Engineer: The target is N-alpha-acetyltransferase 50: MKGSRIELGDVTPHNIKQLKRLNQVIFPVSYNDKFYKDVLEVGELAKLAYFNDIAVGAVCCRVDHSQNQKRLYIMTLGCLAPYRRLKIGTKMLNHVLNICEKDGTFDNIYLHVQISNESAIDFYRKFGFEIIETKKNYYKRIEPADAHVLQKK

The starting design is a 66-residue minibinder: NPILYDEEEAKESRRLIEEVVNILIELYGERKANERREFIIEYRWTLDELRQLAQVLKLFLKDYNQ

In silico complex, binder last:
């Protein structure tokens, strides 16, 4: 079948609203204006994912200097439900992992996932992430409120 | 696992597909919209999948018209 044109593109002031709308629909939590201002400043750590030129997903990361480490934090990674069967998430995660490998200075990559989100946990485990901690009451406005911290060294 | 031929679900599915296609025509043109219609038919999208796509496309259109 022709129609497997998955491409990652830069996040710009022109298209940041599409990223915002995708995040609003994909994720159960909302992100504030500072989040999107910061996303415009992270270069290759944020990307839109396109399927046949329609924006259908996005990844947003930041550099985190915590625990006396340089860490890559995946703030959001996801795509619209009808496109999840097409390995778009894999393309976005591999992009981020390749950045870390080429940079060489990150101690690890980590993220939070709702404890009930078994598909996301399974997805990240396939890429070598492990649950290193479970934080109680991490989310304020959704249930379950607890999150696993997944990390890849 | 019931496979239901539900008149209400079929009606809602057709409505959502028409809504998606109309928004895609306005945003991207008729050729792109026809490609999407064929993709939906081939992959047999669920109502929840159609609702999510329609939701985001409505927001794209709102932003485009501003």
């Amino acid at each position: 079948m022709k129609g497997s044109r998955i491409e990652l593109g830069d996040v710009t002031p022109h298209n940041i609203k599409q990223l915002k709308r995708l995040n609003q629909v994909i994720f159960p939590v909302s992100y504030n204006d500072k989040f999107y201002k910061d996303v415009l400043e992270v270069g290759e750590l944020a990307k839109l994912a396109y399927f046949n030129d329609i924006a259908v997903g996005a990844v947003c990361c930041r550099v985190d200097h915590s625990q006396n480490q340089k860490r890559l934090y995946i703030m959001t990674l996801g795509c619209l439900a009808p496109y999840r069967r097409l390995k778009i998430g894999t393309k976005m995660l591999n992009h981020v992992l390749n950045i870390c490998e080429k940079d060489g200075t990150f101690d690890n990559i980590y993220l939070h996932v709702q404890i009930s989100n078994e598909s996301a946990i399974d997805f990240y485990r396939k890429f070598g992430f492990e649950i290193i901690e479970t934080k109680k009451n991490y989310y304020k406005r959704i249930e379950p409120a607890d999150a696993h911290v997944l990390q890849k060294k | 696992n019931p496979i239901l031929y539900d008149e209400e679900e079929a009606k809602e599915s057709r409505r959502l597909i028409e809504e998606v296609v109309n928004i895609l025509i306005e945003l991207y043109g008729e050729r792109k919209a026809n490609e999407r219609r064929e993709f939906i038919i081939e992959y047999r999208w669920t109502l929840d999948e159609l609702r999510q796509l329609a939701q985001v496309l409505k927001l794209f259109l709102k932003d485009y018209n501003q």

How does it sit?

Analyst: The structures and binding effects described here are plausible, but they are computed rather than measured. Binder helix 3 lays V56 and F60 against target R21 and L22, while its D63 forms a salt bridge with R21 and its Q52 hydrogen-bonds to the target backbone. From the other helices, Y28, K32 and R36 gather around target I54, and F39 rests on target M1 and F51.

Engineer: With D6P and N34R, would the binder hold on more firmly?

Analyst: Yes, it is predicted to, and this variant becomes the parent. Neither D6 in helix 1 nor N34 in helix 2 steadily touches the target, nor do their replacements, so contacts don't explain the gain.

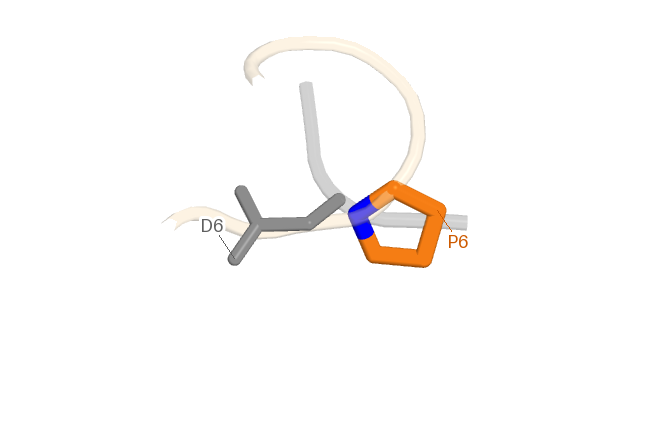
D6P, with the old side chain gray and the new orange; target residues, otherwise blue, are too distant to appear. Each close-up shows one of several predicted models, with close polar atoms joined by dashes; only those that persist from model to model count as bonds in the text.

Engineer: What would you expect Y5S and V20I to do to binding?

Analyst: Strengthen it, by prediction, so both join the parent. Loop position 5 and helix 1 position 20 have no lasting target contact before or after. An effect on the binder's own fold is possible, but neither mutation can be credited alone.

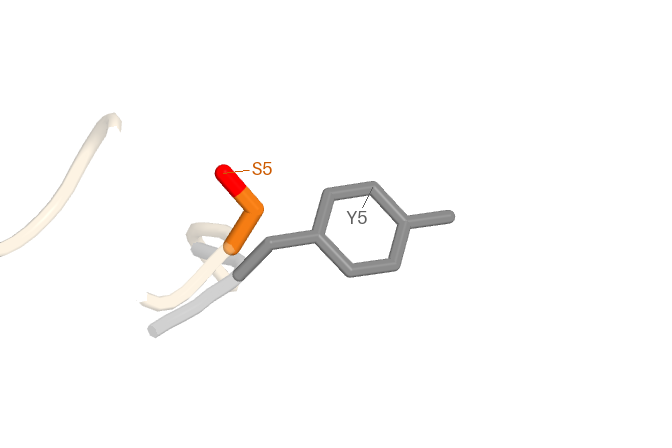
Y5S, with no target residue near enough to draw.

Engineer: What happens to binding with F39E and D63E?

Analyst: It is expected to drop sharply. Binder position 39 trades its packing against target M1 and F51 for a hydrogen bond to N52, while binder E63 forms salt bridges with target K17 and R21. Since that charge pairing survives, the lost ring may be the cost, though this trial doesn't separate the mutations.

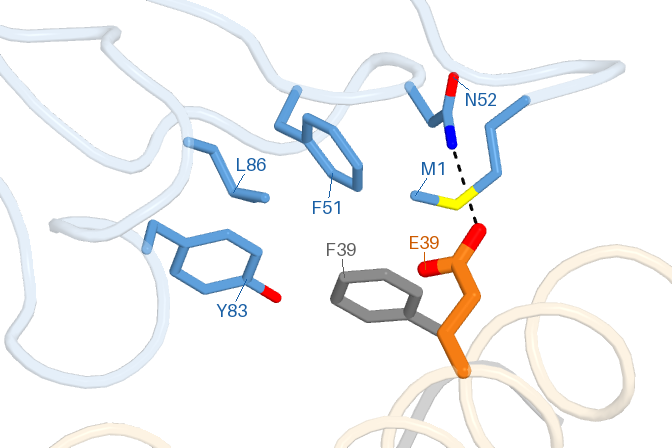
F39E beside target M1, F51, N52 and Y83.

Engineer: How would binding shift with D63Q?

Analyst: It would weaken greatly, according to the prediction. The parent's D63 lies against target K17 and R21, pairing with the arginine's positive charge. With neutral glutamine the binder cannot be placed reliably, which suggests that this basic patch favors an acid.

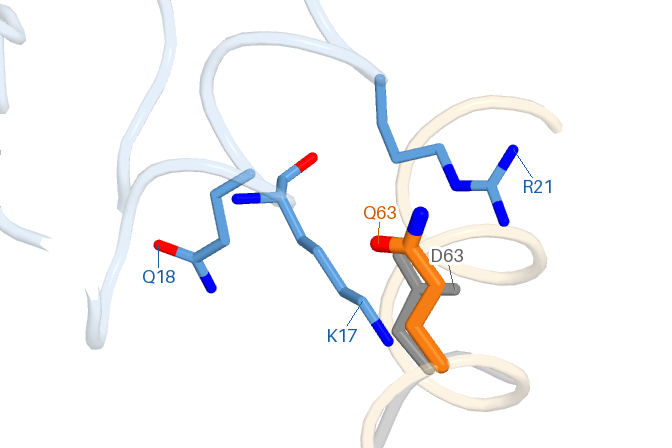
D63Q overlaid on the parent's pose, near target K17, Q18 and R21.

Engineer: Does Y28S outperform the parent at binding?

Analyst: No, it is predicted to fall far short. The binder's tyrosine reaches from helix 1 to target I54, whereas serine makes no stable contact. It is probably too small to cover that hydrophobic side chain.

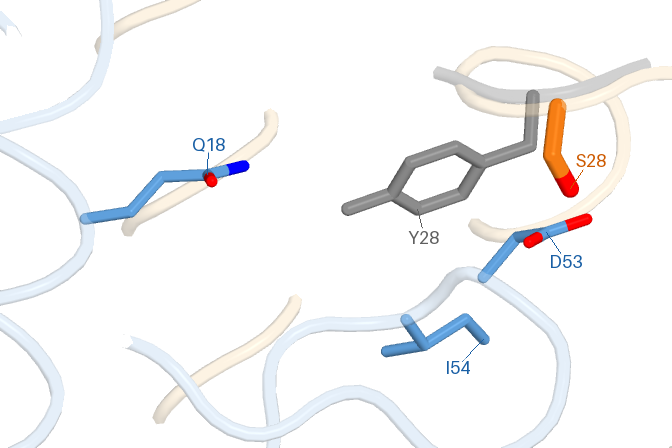
Y28S with target Q18, D53 and I54.

Engineer: Do Y28T and Y43W make the binder stick better?

Analyst: No, modelled binding is much worse. Threonine only grazes target I54, and the tryptophan in helix 2 meets target L86 instead of M1. Binder L24 now touches I54, apparently without making up for the tyrosine, although either mutation could contribute.

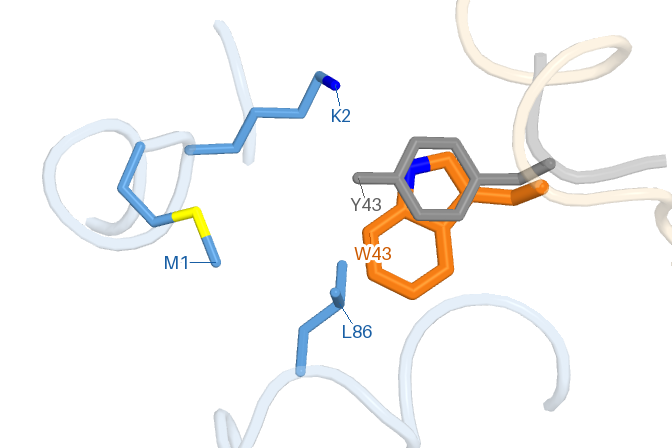
Y43W near target M1, K2 and L86.

Engineer: Would K32I with Q52F give a firmer hold?

Analyst: No, a far looser one is predicted, with no dependable pose. In the parent, K32 pairs with target D53, while Q52 rests against target V25 and L80 and hydrogen-bonds to the A81 backbone. Neither hydrophobic replacement can supply those polar interactions, which may explain the loss.

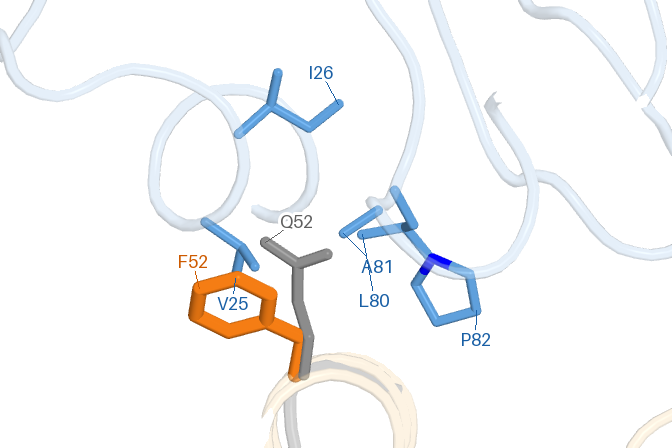
Q52F among target V25, L80, A81 and P82.

Engineer: What should R36S and D63Q do to binding, if anything?

Analyst: They are expected to weaken it greatly. The parent's R36 hydrogen-bonds to target Y83 and the F51 backbone and leans on I54, while serine merely brushes I54. Binder Q63 still touches target K17 but loses the salt bridge to R21. Both losses plausibly matter.

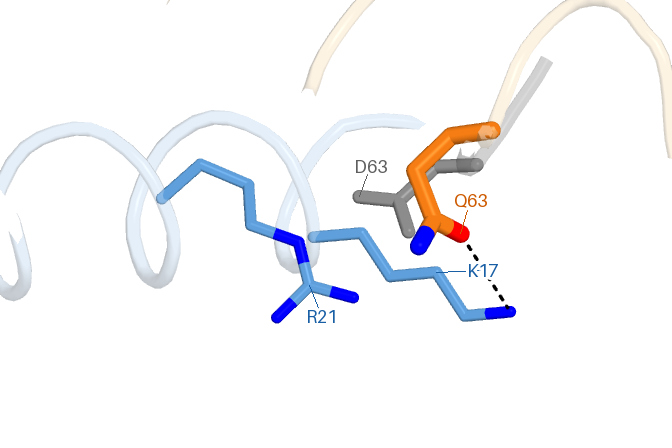
D63Q beside target K17 and R21.

Engineer: What happens to binding in the D63W variant?

Analyst: Predicted binding falls steeply, and the binder's placement becomes uncertain. Tryptophan offers plenty of surface but no negative charge for target R21, so bulk seems a poor substitute for the salt bridge.

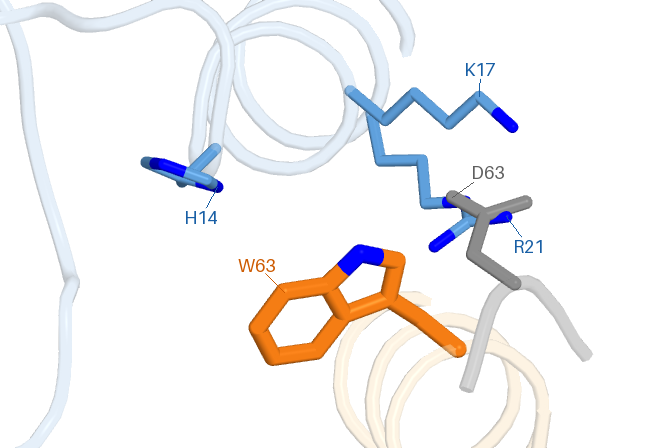
D63W near target H14, K17 and R21.

Engineer: How would binding shift if the binder took on Y28L and Q52Y?

Analyst: It is computed to weaken severely, leaving no trustworthy pose from which to read new contacts. The binder gives up both the ring on target I54 and the amide that bonds to the target A81 backbone. Either could be responsible.

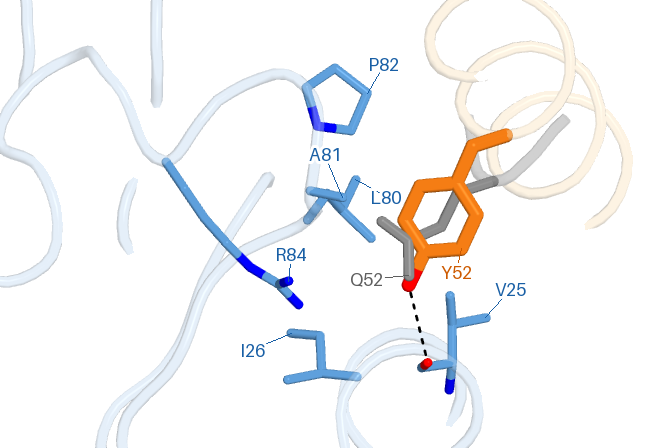
Q52Y with target V25, L80, A81 and R84.

Engineer: Does F39V bind better than the parent?

Analyst: No, it underperforms in the prediction. Phenylalanine spans the gap from helix 2 to target M1 and F51, but valine keeps hold of neither. Hydrophobic character apparently needs enough reach here.

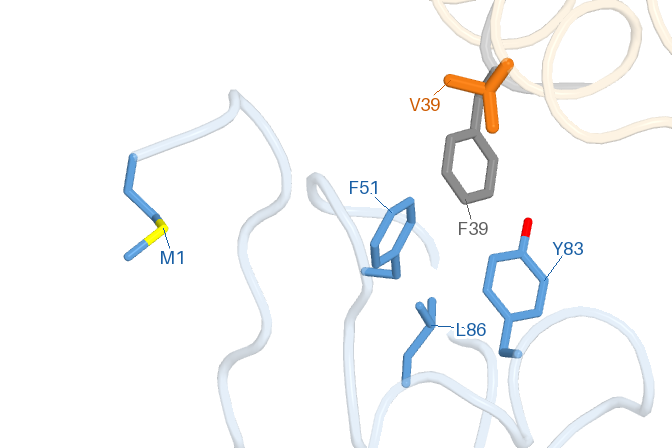
F39V near target M1, F51, Y83 and L86.

Engineer: Does F60S help the binder stick?

Analyst: No, it makes predicted binding far worse. The parent's ring lies across Q18, R21 and L22 on a target helix. The serine variant has no reliable placement, presumably because a small polar side chain leaves that surface uncovered.

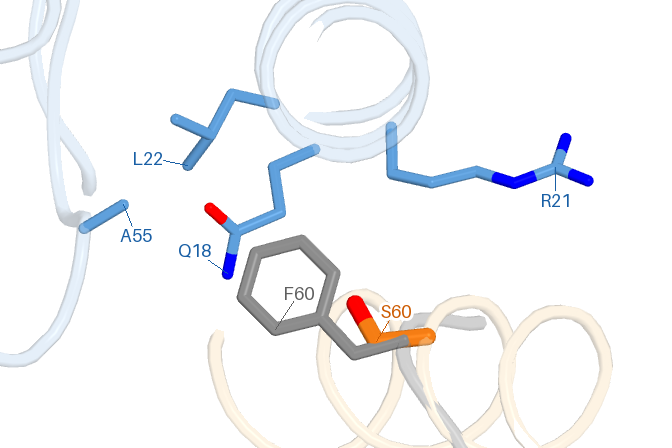
F60S with target Q18, R21, L22 and A55.

Engineer: Would the binder grip more firmly with D63L?

Analyst: No, much less firmly by prediction, and its pose is unresolved. Leucine is nearer aspartate's size than tryptophan is, yet it cannot form a salt bridge with target R21 either. Missing charge looks like the common thread in D63Q, D63W and D63L.

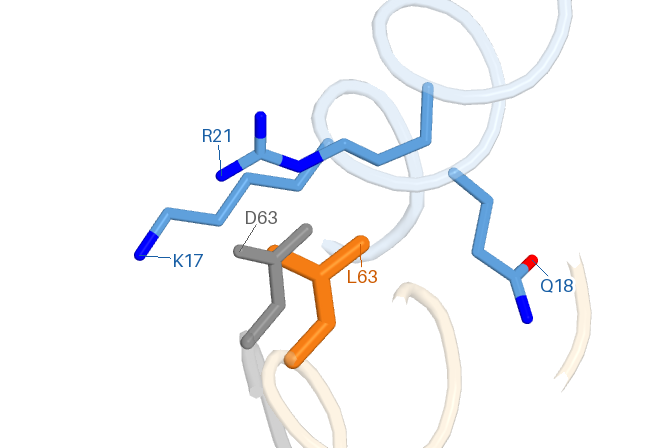
D63L beside target K17, Q18 and R21.

Engineer: What would you expect from Q52D with Q55L?

Analyst: A large drop in computed binding. Both helix 3 positions still touch target V25, but the shorter aspartate loses target L80 and the hydrogen bond to the A81 backbone. Glutamine's length and amide probably suit this spot, though Q55L may share the blame.

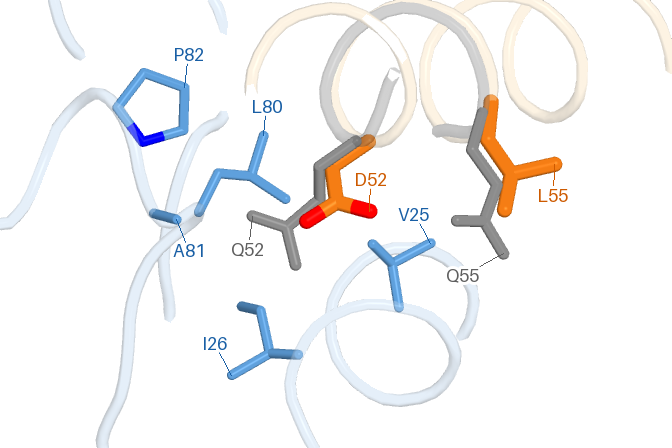
Q52D and Q55L near target V25, I26, L80 and A81.

Engineer: What happens to binding with F39L and E42L?

Analyst: It is predicted to stay about level, so the parent is kept. Binder L39 loses target M1 but still reaches F51, which valine does not. Binder position 42 gives up only a glancing touch on M1. Keeping the F51 contact may be enough, although the paired mutation leaves some doubt.

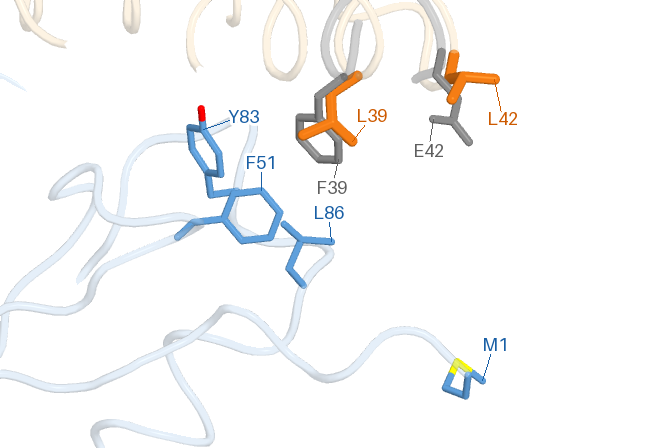
F39L and E42L with target M1, F51, Y83 and L86.

Engineer: How would binding shift with L53F?

Analyst: It is predicted to strengthen greatly, and the mutation is carried forward. Leucine in helix 3 scarcely reaches target L80 and Y83, whereas phenylalanine settles against both. The larger ring probably fills hydrophobic space that leucine leaves open.

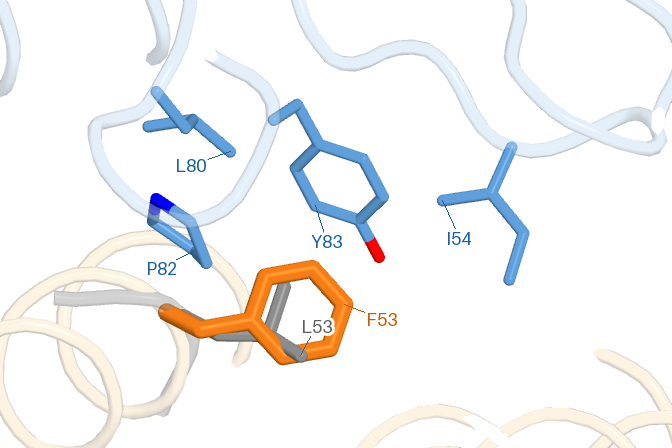
L53F among target I54, L80, P82 and Y83.

Engineer: Which design comes out best overall?

Analyst: The one carrying Y5S, D6P, V20I, N34R and L53F. It has a confidently modelled interface and is predicted to bind far better than the start.

Its sequence is: NPILSPEEEAKESRRLIEEIVNILIELYGERKARERREFIIEYRWTLDELRQFAQVLKLFLKDYNQ

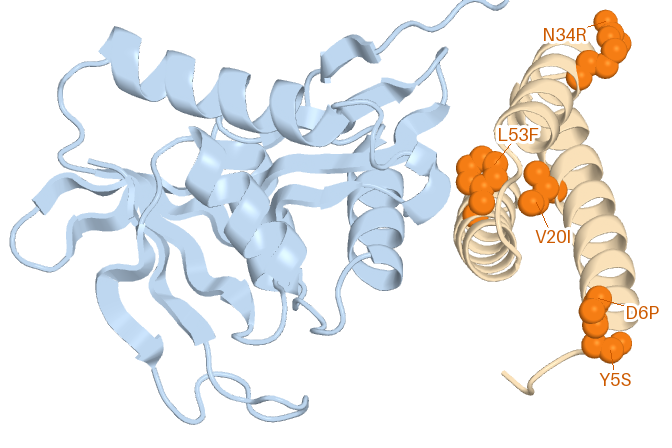
The final complex, with the target pale blue, the binder pale orange and side chains that differ from the start as orange spheres.

Engineer: So what does this target want from a binder?

Analyst: The predictions favor large hydrophobic side chains that reach the target: binder F53 on L80 and Y83, F60 across Q18, R21 and L22, and Y28 on I54. Binder position 39 needs enough length to meet target F51, with phenylalanine or perhaps leucine.

Around that packing, they favor an acid at binder position 63 facing target R21, with aspartate the best supported. They also appear to favor binder Q52 and R36 for hydrogen bonds to the target backbone, and K32 opposite target D53, though that evidence comes only from paired mutations. Avoid small side chains at binder positions 28, 39 and 60, and neutral ones at 63, and be wary of trading Q52's hydrogen bonding for bulk.